# Single-residue changes in a nanobody designed against rice Os07g0647600

A helical cysteine, with leucine and valine side chains nearby and several charged residues around them, marks the site examined here on the Os07g0647600 protein of Oryza sativa subsp. japonica. The binder is a nanobody (VHH). All structures, and every gain or loss in binding, are computed predictions that no measurement has checked.

Target sequence, possibly one domain of the protein: MSQTQCSKVVRGRGRNKRKWTADEDEELVKALCEVSLDPRFKVEGGGFKNCYSQGIENILAQRLPGRGIRSSPHVDSRLKVLKRKYYAIKDMLALPRFSWDGMRKMIQCEKELYDAHCKDHPRAKSLYGIPFPYFDTFDVIYGKDRTGREEEELSAPW

Starting nanobody: QVQLQESGGGLVQAGGSLRLSCAASGSISGRDSMGWYRQAPGKEREFVATIVIAILEKYADSVKGRFTISRDNAKNTVYLQMNSLKPEDTAVYYCAVGPGPDGDRLSKVDYWGQGTQVTVSS

The predicted pose of the binder on its target:
Amino acid sequence: MSQTQCSKVVRGRGRNKRKWTADEDEELVKALCEVSLDPRFKVEGGGFKNCYSQGIENILAQRLPGRGIRSSPHVDSRLKVLKRKYYAIKDMLALPRFSWDGMRKMIQCEKELYDAHCKDHPRAKSLYGIPFPYFDTFDVIYGKDRTGREEEELSAPW
Amino acid sequence: QVQLQESGGGLVQAGGSLRLSCAASGSISGRDSMGWYRQAPGKEREFVATIVIAILEKYADSVKGRFTISRDNAKNTVYLQMNSLKPEDTAVYYCAVGPGPDGDRLSKVDYWGQGTQVTVSS
């Protein structure tokens, strides 16, 4: 056990989850883009090979040395979170009276409409008034071939 | 077949600004780099800036801090905001589309625009 862990440990909560900073998220998304362009990580038909998150780990180790970011669980988990936000936003933008504020990088709609949507779509929660700066990037990577979210998340590069 | 349509060139005084646009028509699938090169009279065509997948920006050293590249995915259009222009920036500017990893390599460009003249007077 590290010297500080005993005095700071709260069992079963958040201790094993890595907190990502803004600079780490930005480098993660850039690394995702670089891997998406690299033929070594692609399969025929446009998906990614299972080793893509190792490629991302290698890039992050070079650009963010000493951060201890590993492909599993760190890269895999964070990409899953970001991809879920992308799809939740994309789904809302397909509905009437939702729009994208390209300057603020956030959903634009009436608060009441957003709240009603979230009752049936829990993954859309916590997006009102919150920037998602990576939407356009994810839209380039995933937007044209988007189909069932859970299946695509499980089977494609994600 | 991809066609690239540039606009926004012109004459400007040193210190001024211009914004170039380049819209791509047709499929650019598999070609994730959109960017700009320039060619001054008597010189080789040289890299200016490229943007890959809307986030990966690369710039020539001579333009860093003065030029900003951006992309509008919905319009399949790339923009070059040129600030603090110098007479040395005078050139024909070419829109370029190619593979993402090689967006800053002249020999790897797949499609060129016809070019737009930028003239910076002292």

Residues are numbered sequentially along each chain, without an antibody numbering scheme. Each design makes one change to the nanobody and is compared with the current lead, initially the starting sequence.

Design 1. Ile55His puts a polar ring into CDR2 of the starting nanobody, which cannot be placed reliably on the target, so Ile55 has no assignable contacts. The predicted effect is negative. The placement remains uncertain and offers no structural explanation, and the starting sequence is kept.

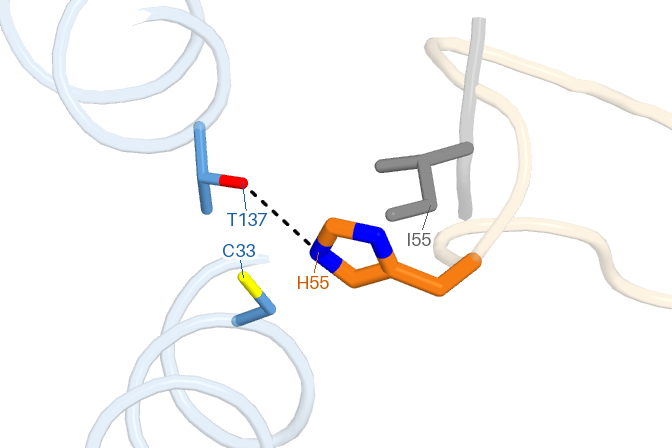
Ile55His near target Cys33 and Thr137, with the previous binder superimposed on the new pose, the old side chain gray, the new one orange and target residues blue. Only one of the repeated predictions is pictured each time, with dashes for its possible hydrogen bonds; only those that persist from model to model count as bonds in the text.

Design 2. Asp110Leu replaces an acidic residue near the end of CDR3, likewise without assignable contacts, with a hydrophobic one. The design ranks far better and becomes the current lead. The nanobody now adopts a defined position, with CDR1 and CDR2 against the target, yet Leu110 itself makes no consistent contact with it. The benefit may be indirect, perhaps through the conformation of CDR3, but the contacts do not explain it.

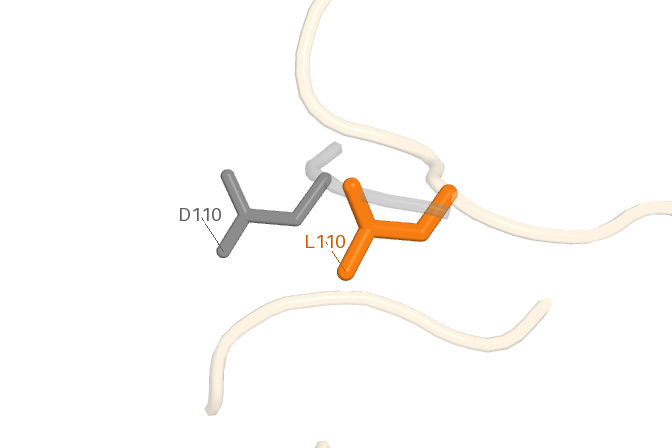
Asp110Leu, with no target residue near enough to be drawn.

Design 3. Leu56Val shortens a CDR2 side chain that rests against target Lys30, Cys33 and Glu34. The predicted effect is strongly negative. With valine, the nanobody no longer has a reliable placement. Leucine spans neighboring turns of a target helix, and a shorter side chain that branches next to the backbone probably cannot cover the same surface.

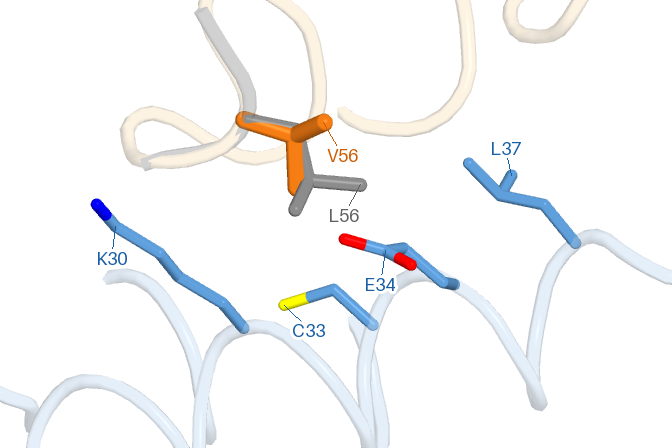
Leu56Val with target Lys30, Cys33, Glu34 and Leu37.

Design 4. Leu56Ile keeps the size of the side chain lying on target Lys30, Cys33 and Glu34 but moves its branch point. This ranks worse than the current lead. Ile56 still meets Cys33 and Glu34 but loses Lys30. Because the two residues are similarly hydrophobic isomers, the result suggests that shape matters here.

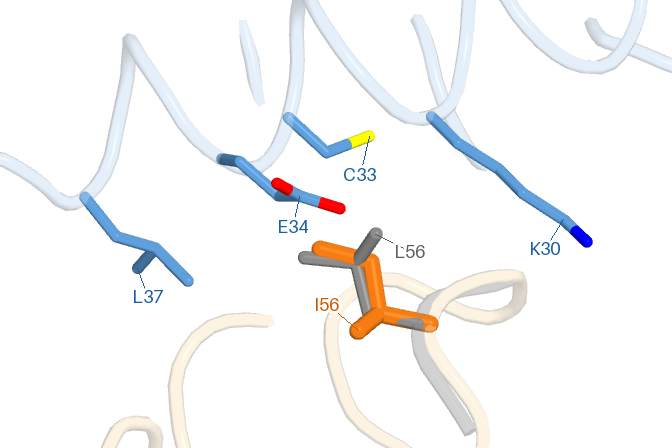
Leu56Ile beside target Lys30, Cys33, Glu34 and Leu37.

Design 5. Arg31Leu changes a CDR1 residue that hydrogen-bonds to the backbone of target Ser36 and leans on Leu37. The predicted effect is negative. Leu31 has no lasting contact with the target, and binder Ile53 loses both its packing and its backbone hydrogen bond with target Thr137. New contacts form from binder Ile55 to Thr137 and from framework Asn73 to target Asp136 and Asp139. Leucine seems to lack the necessary reach, and the rearranged interface apparently does not compensate.

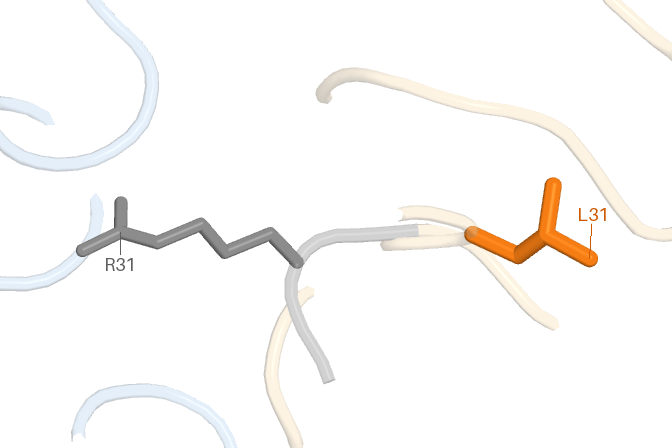
Arg31Leu, with the previous binder superimposed on the new pose and no target residue close enough to show.

Design 6. Leu56Met substitutes a flexible, unbranched chain for the leucine that touches target Lys30, Cys33 and Glu34. The design ranks worse. Met56 contacts Cys33, Glu34 and Leu37, and binder Arg31 gains a hydrogen bond to the backbone of target Ile141. As with isoleucine, the Lys30 contact disappears, which may cost more than the additions return.

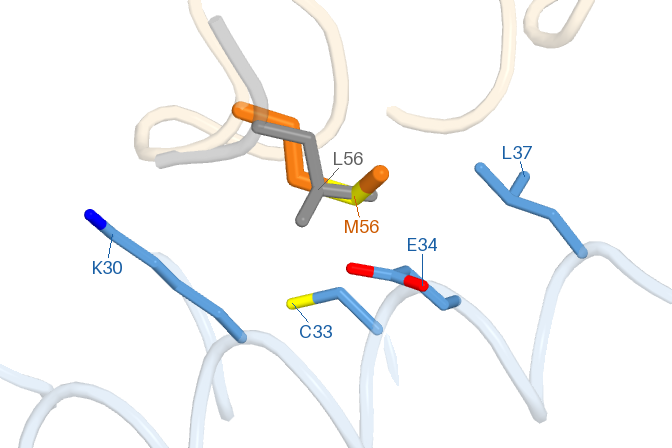
Leu56Met and target Lys30, Cys33, Glu34 and Leu37.

Design 7. Ile55Tyr introduces a large phenolic side chain where isoleucine sits among target Val29, Lys30, Cys33 and Tyr134. The predicted effect is negative. Tyr55 hydrogen-bonds to the side chain and backbone of target Glu26 and retains the earlier contacts except Cys33. Elsewhere, binder Arg31 bonds to the backbone of target Ile141 and binder Val52 settles against target Leu37, but the backbone hydrogen bond from binder Ile53 to target Thr137 is lost. The ring may displace CDR2 enough to outweigh its new bonds.

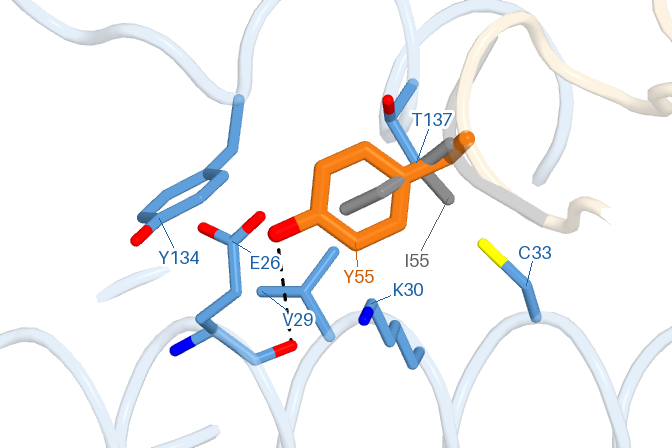
Ile55Tyr among target Glu26, Val29, Lys30, Cys33, Tyr134 and Thr137.

Design 8. Leu56Asp places a short, charged side chain where leucine covers target Lys30, Cys33 and Glu34. It ranks far worse, and the modelled complex loses its defined arrangement. Although Lys30 could in principle supply a salt bridge, aspartate removes hydrophobic surface and would bring a negative charge close to Glu34, both plausible penalties.

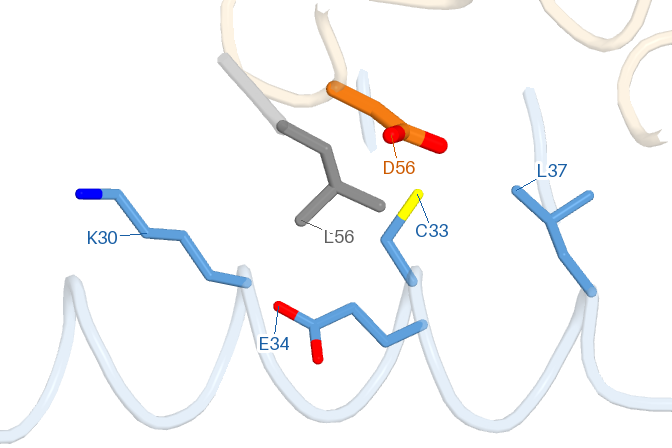
Leu56Asp with target Lys30, Cys33, Glu34 and Leu37.

Design 9. Gly30Asn adds a side chain at a CDR1 position that only grazes target Val140. The predicted effect is negative. Asn30 makes fuller contact with Val140, but binder Ile53 loses its packing and backbone hydrogen bond with target Thr137, and binder Ile55 separates from target Val29. The small size or backbone freedom of glycine may help the loops seat together.

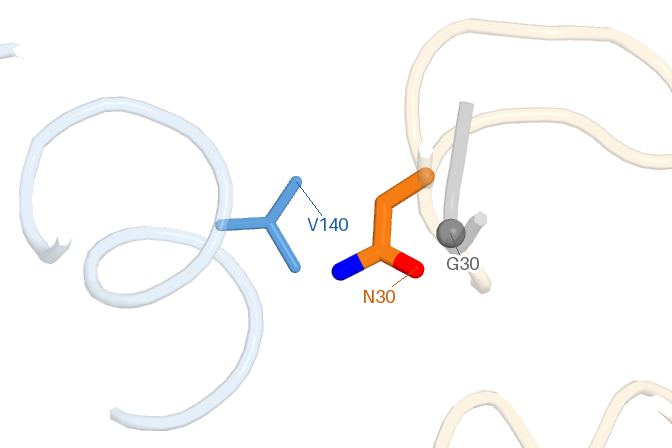
Gly30Asn next to target Val140.

Design 10. Ile55Gln exchanges the hydrophobic residue touching target Val29, Lys30, Cys33 and Tyr134 for a flexible amide. The ranking is essentially unchanged, and the current lead keeps Ile55. Gln55 lies against Val29, Lys30 and Cys33, gives up Tyr134, and hydrogen-bonds to target Glu26 and Thr137. These bonds may roughly balance the lost packing and the cost of taking an amide out of water.

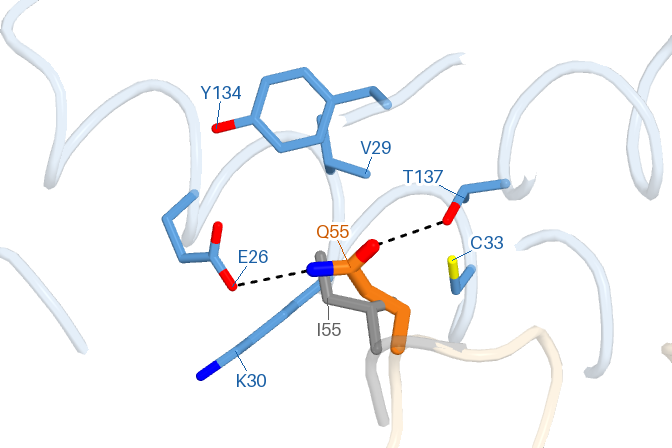
Ile55Gln among target Glu26, Val29, Lys30, Cys33, Tyr134 and Thr137.

Design 11. Ala54Phe enlarges a CDR2 residue that has only marginal contact with target Thr137. The predicted effect is positive, and Phe54 joins Leu110 in the current lead. The ring lies against target Asp136 and Val140. It probably covers surface that alanine cannot reach, and it does so without costing contacts elsewhere.

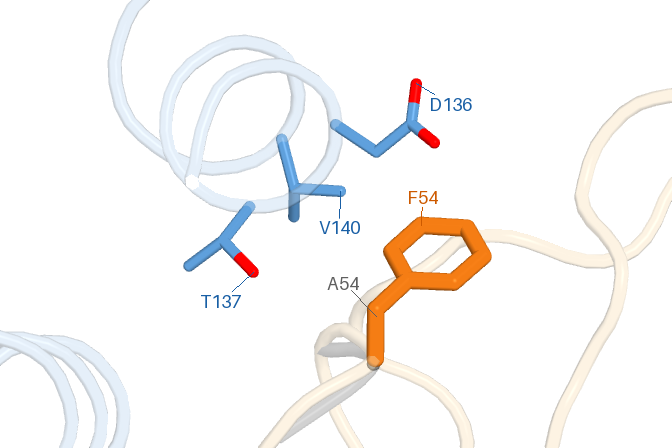
Ala54Phe with target Asp136, Thr137 and Val140.

Design 12. Val52Ala trims a CDR2 side chain that just brushes target Leu37. The design ranks about level with the current lead and is not carried forward. Ala52 makes no persistent target contact, suggesting that the light touch of valine contributes little.

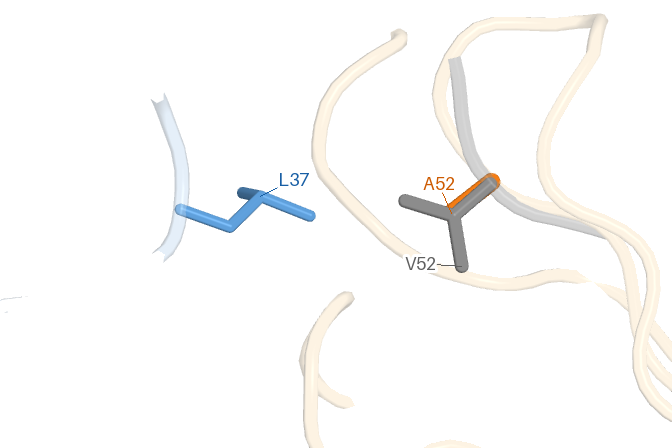
Val52Ala near target Leu37.

Design 13. Gly30Asp introduces a carboxylate where glycine lightly touches target Val140. This design ranks worse. Asp30 rests against Val140, with no accompanying loss of other contacts. A charge beside a hydrophobic side chain may be unfavorable, but neutral asparagine also ranks worse, so losing glycine is the more general explanation.

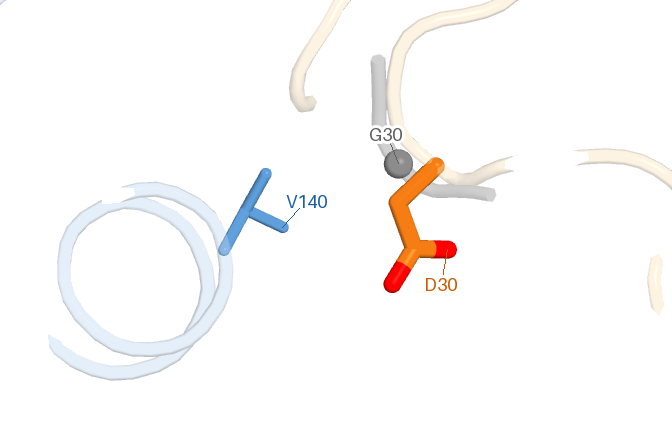
Gly30Asp next to target Val140.

Design 14. Ile53Leu moves the branch point of a CDR2 residue that contacts target Cys33, Leu37, Thr137 and Val140 and hydrogen-bonds through its backbone to Thr137. The design ranks better and becomes the current lead. Leu53 preserves the hydrogen bond and the packing on Cys33, Leu37 and Val140, but no longer packs against Thr137. No new contact accounts for the gain, though leucine may fit between the two target helices with less strain.

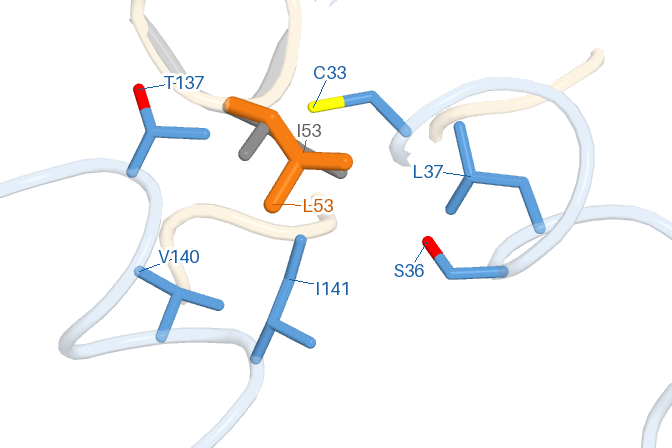
Ile53Leu among target Cys33, Ser36, Leu37, Thr137, Val140 and Ile141.

Design 15. Gly30Pro replaces the flexible glycine at the edge of target Val140 with a conformationally restricted residue. The predicted effect is negative. Pro30 sits against Val140, while framework Asn73 loses its hydrogen bond and packing with target Asp136. Three chemically different replacements now rank below glycine, consistent with a need for its backbone freedom or small size.

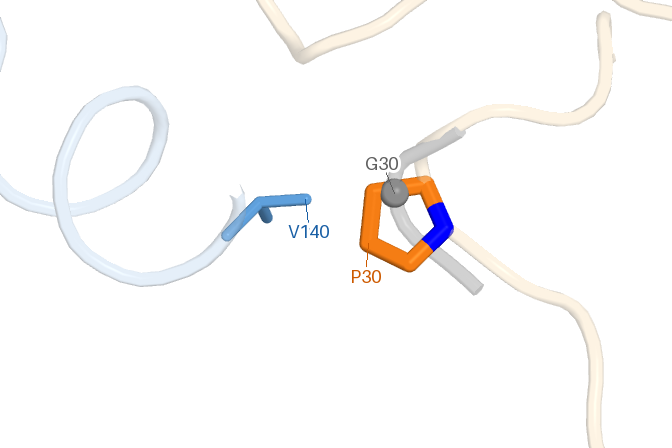
Gly30Pro beside target Val140.

Design 16. Arg31Tyr puts an aromatic ring in place of the arginine, which in the current lead lies across target Leu37 and Val140. The predicted effect is neutral, and Arg31 stays. Tyr31 touches the same residues. Taken with the leucine result, this suggests that reaching the target surface matters more than carrying a positive charge.

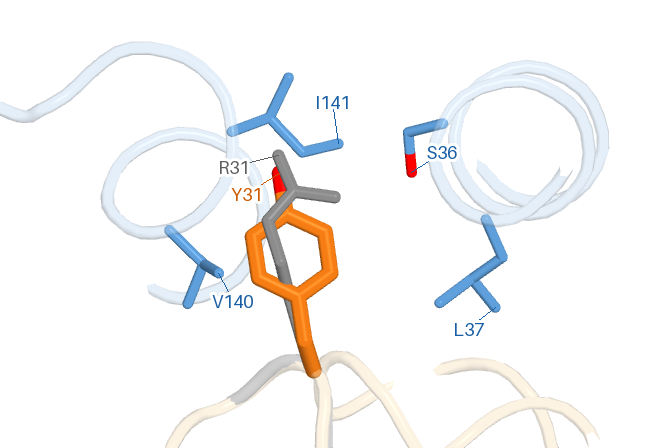
Arg31Tyr with target Ser36, Leu37, Val140 and Ile141.

Design 17. Phe54Met exchanges the ring on target Asp136 and Val140 for a flexible hydrophobic chain. It ranks worse. Met54 retains only Asp136, binder Arg31 loses target Leu37, and framework Asn73 loses its hydrogen bond and packing with Asp136. The broad, rigid ring appears both to cover Val140 and to support neighboring contacts.

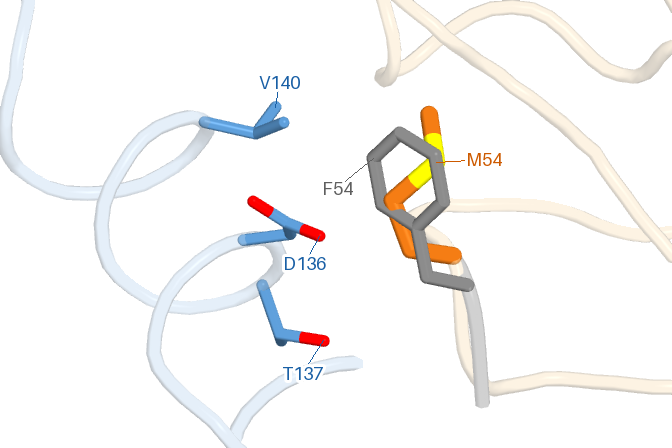
Phe54Met with target Asp136, Thr137 and Val140.

Design 18. Leu56Phe brings an aromatic ring to the position contacting target Lys30, Cys33 and Glu34. The predicted effect is strongly negative, so Leu56 is retained. Phe56 touches only Glu34. The ring is probably too bulky to lie along the helix as leucine does, which again points to shape as well as hydrophobicity.

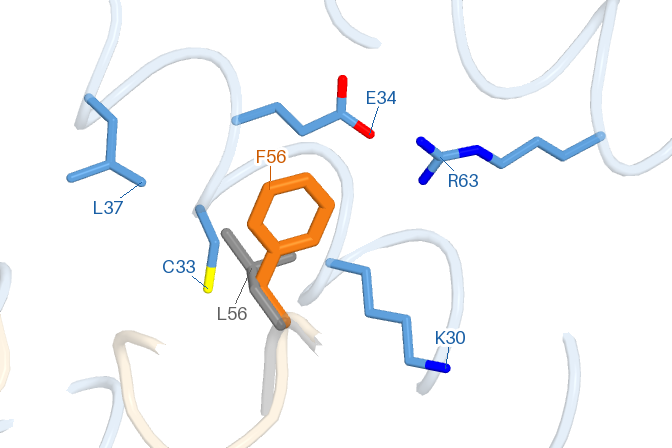
Leu56Phe with target Lys30, Cys33, Glu34, Leu37 and Arg63.

The best design overall is design 14, which carries Ile53Leu/Ala54Phe/Asp110Leu. It ranks far better than the starting nanobody, and its interface is predicted with confidence.

Final nanobody: QVQLQESGGGLVQAGGSLRLSCAASGSISGRDSMGWYRQAPGKEREFVATIVLFILEKYADSVKGRFTISRDNAKNTVYLQMNSLKPEDTAVYYCAVGPGPDGDRLSKVLYWGQGTQVTVSS

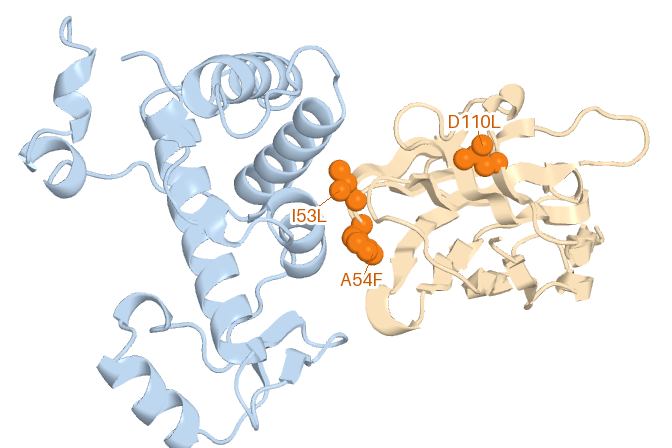
The final complex, with the target pale blue, the nanobody pale orange and the side chains changed by Ile53Leu/Ala54Phe/Asp110Leu shown as orange spheres.

For this target, the predictions favor a hydrophobic stretch of CDR2, binder positions 53 to 56, fitted against the helices that carry target Cys33 and Val140. Position 53 prefers leucine to isoleucine, bridging target Cys33, Leu37 and Val140 while its backbone bonds to Thr137. Position 54 favors a phenylalanine ring over target Asp136 and Val140. Position 55 accepts isoleucine or glutamine against target Val29 and Lys30. Position 56 is especially selective, with leucine alone among the residues tried seen to cover target Lys30, Cys33 and Glu34 together.

Around this core, the predictions favor glycine at binder position 30, a far-reaching side chain such as arginine or tyrosine at 31, and an intact contact between framework Asn73 and target Asp136. Position 52 tolerates valine or alanine. Leucine is strongly preferred to aspartate at 110, despite having no stable target contact. The changes to avoid are replacing Gly30 or Leu56, or using leucine at 31, methionine in place of Phe54, or histidine or tyrosine at 55. Added contacts are not predicted to help when they come at the expense of the Lys30 contact made by Leu56 or the backbone hydrogen bond from position 53 to target Thr137.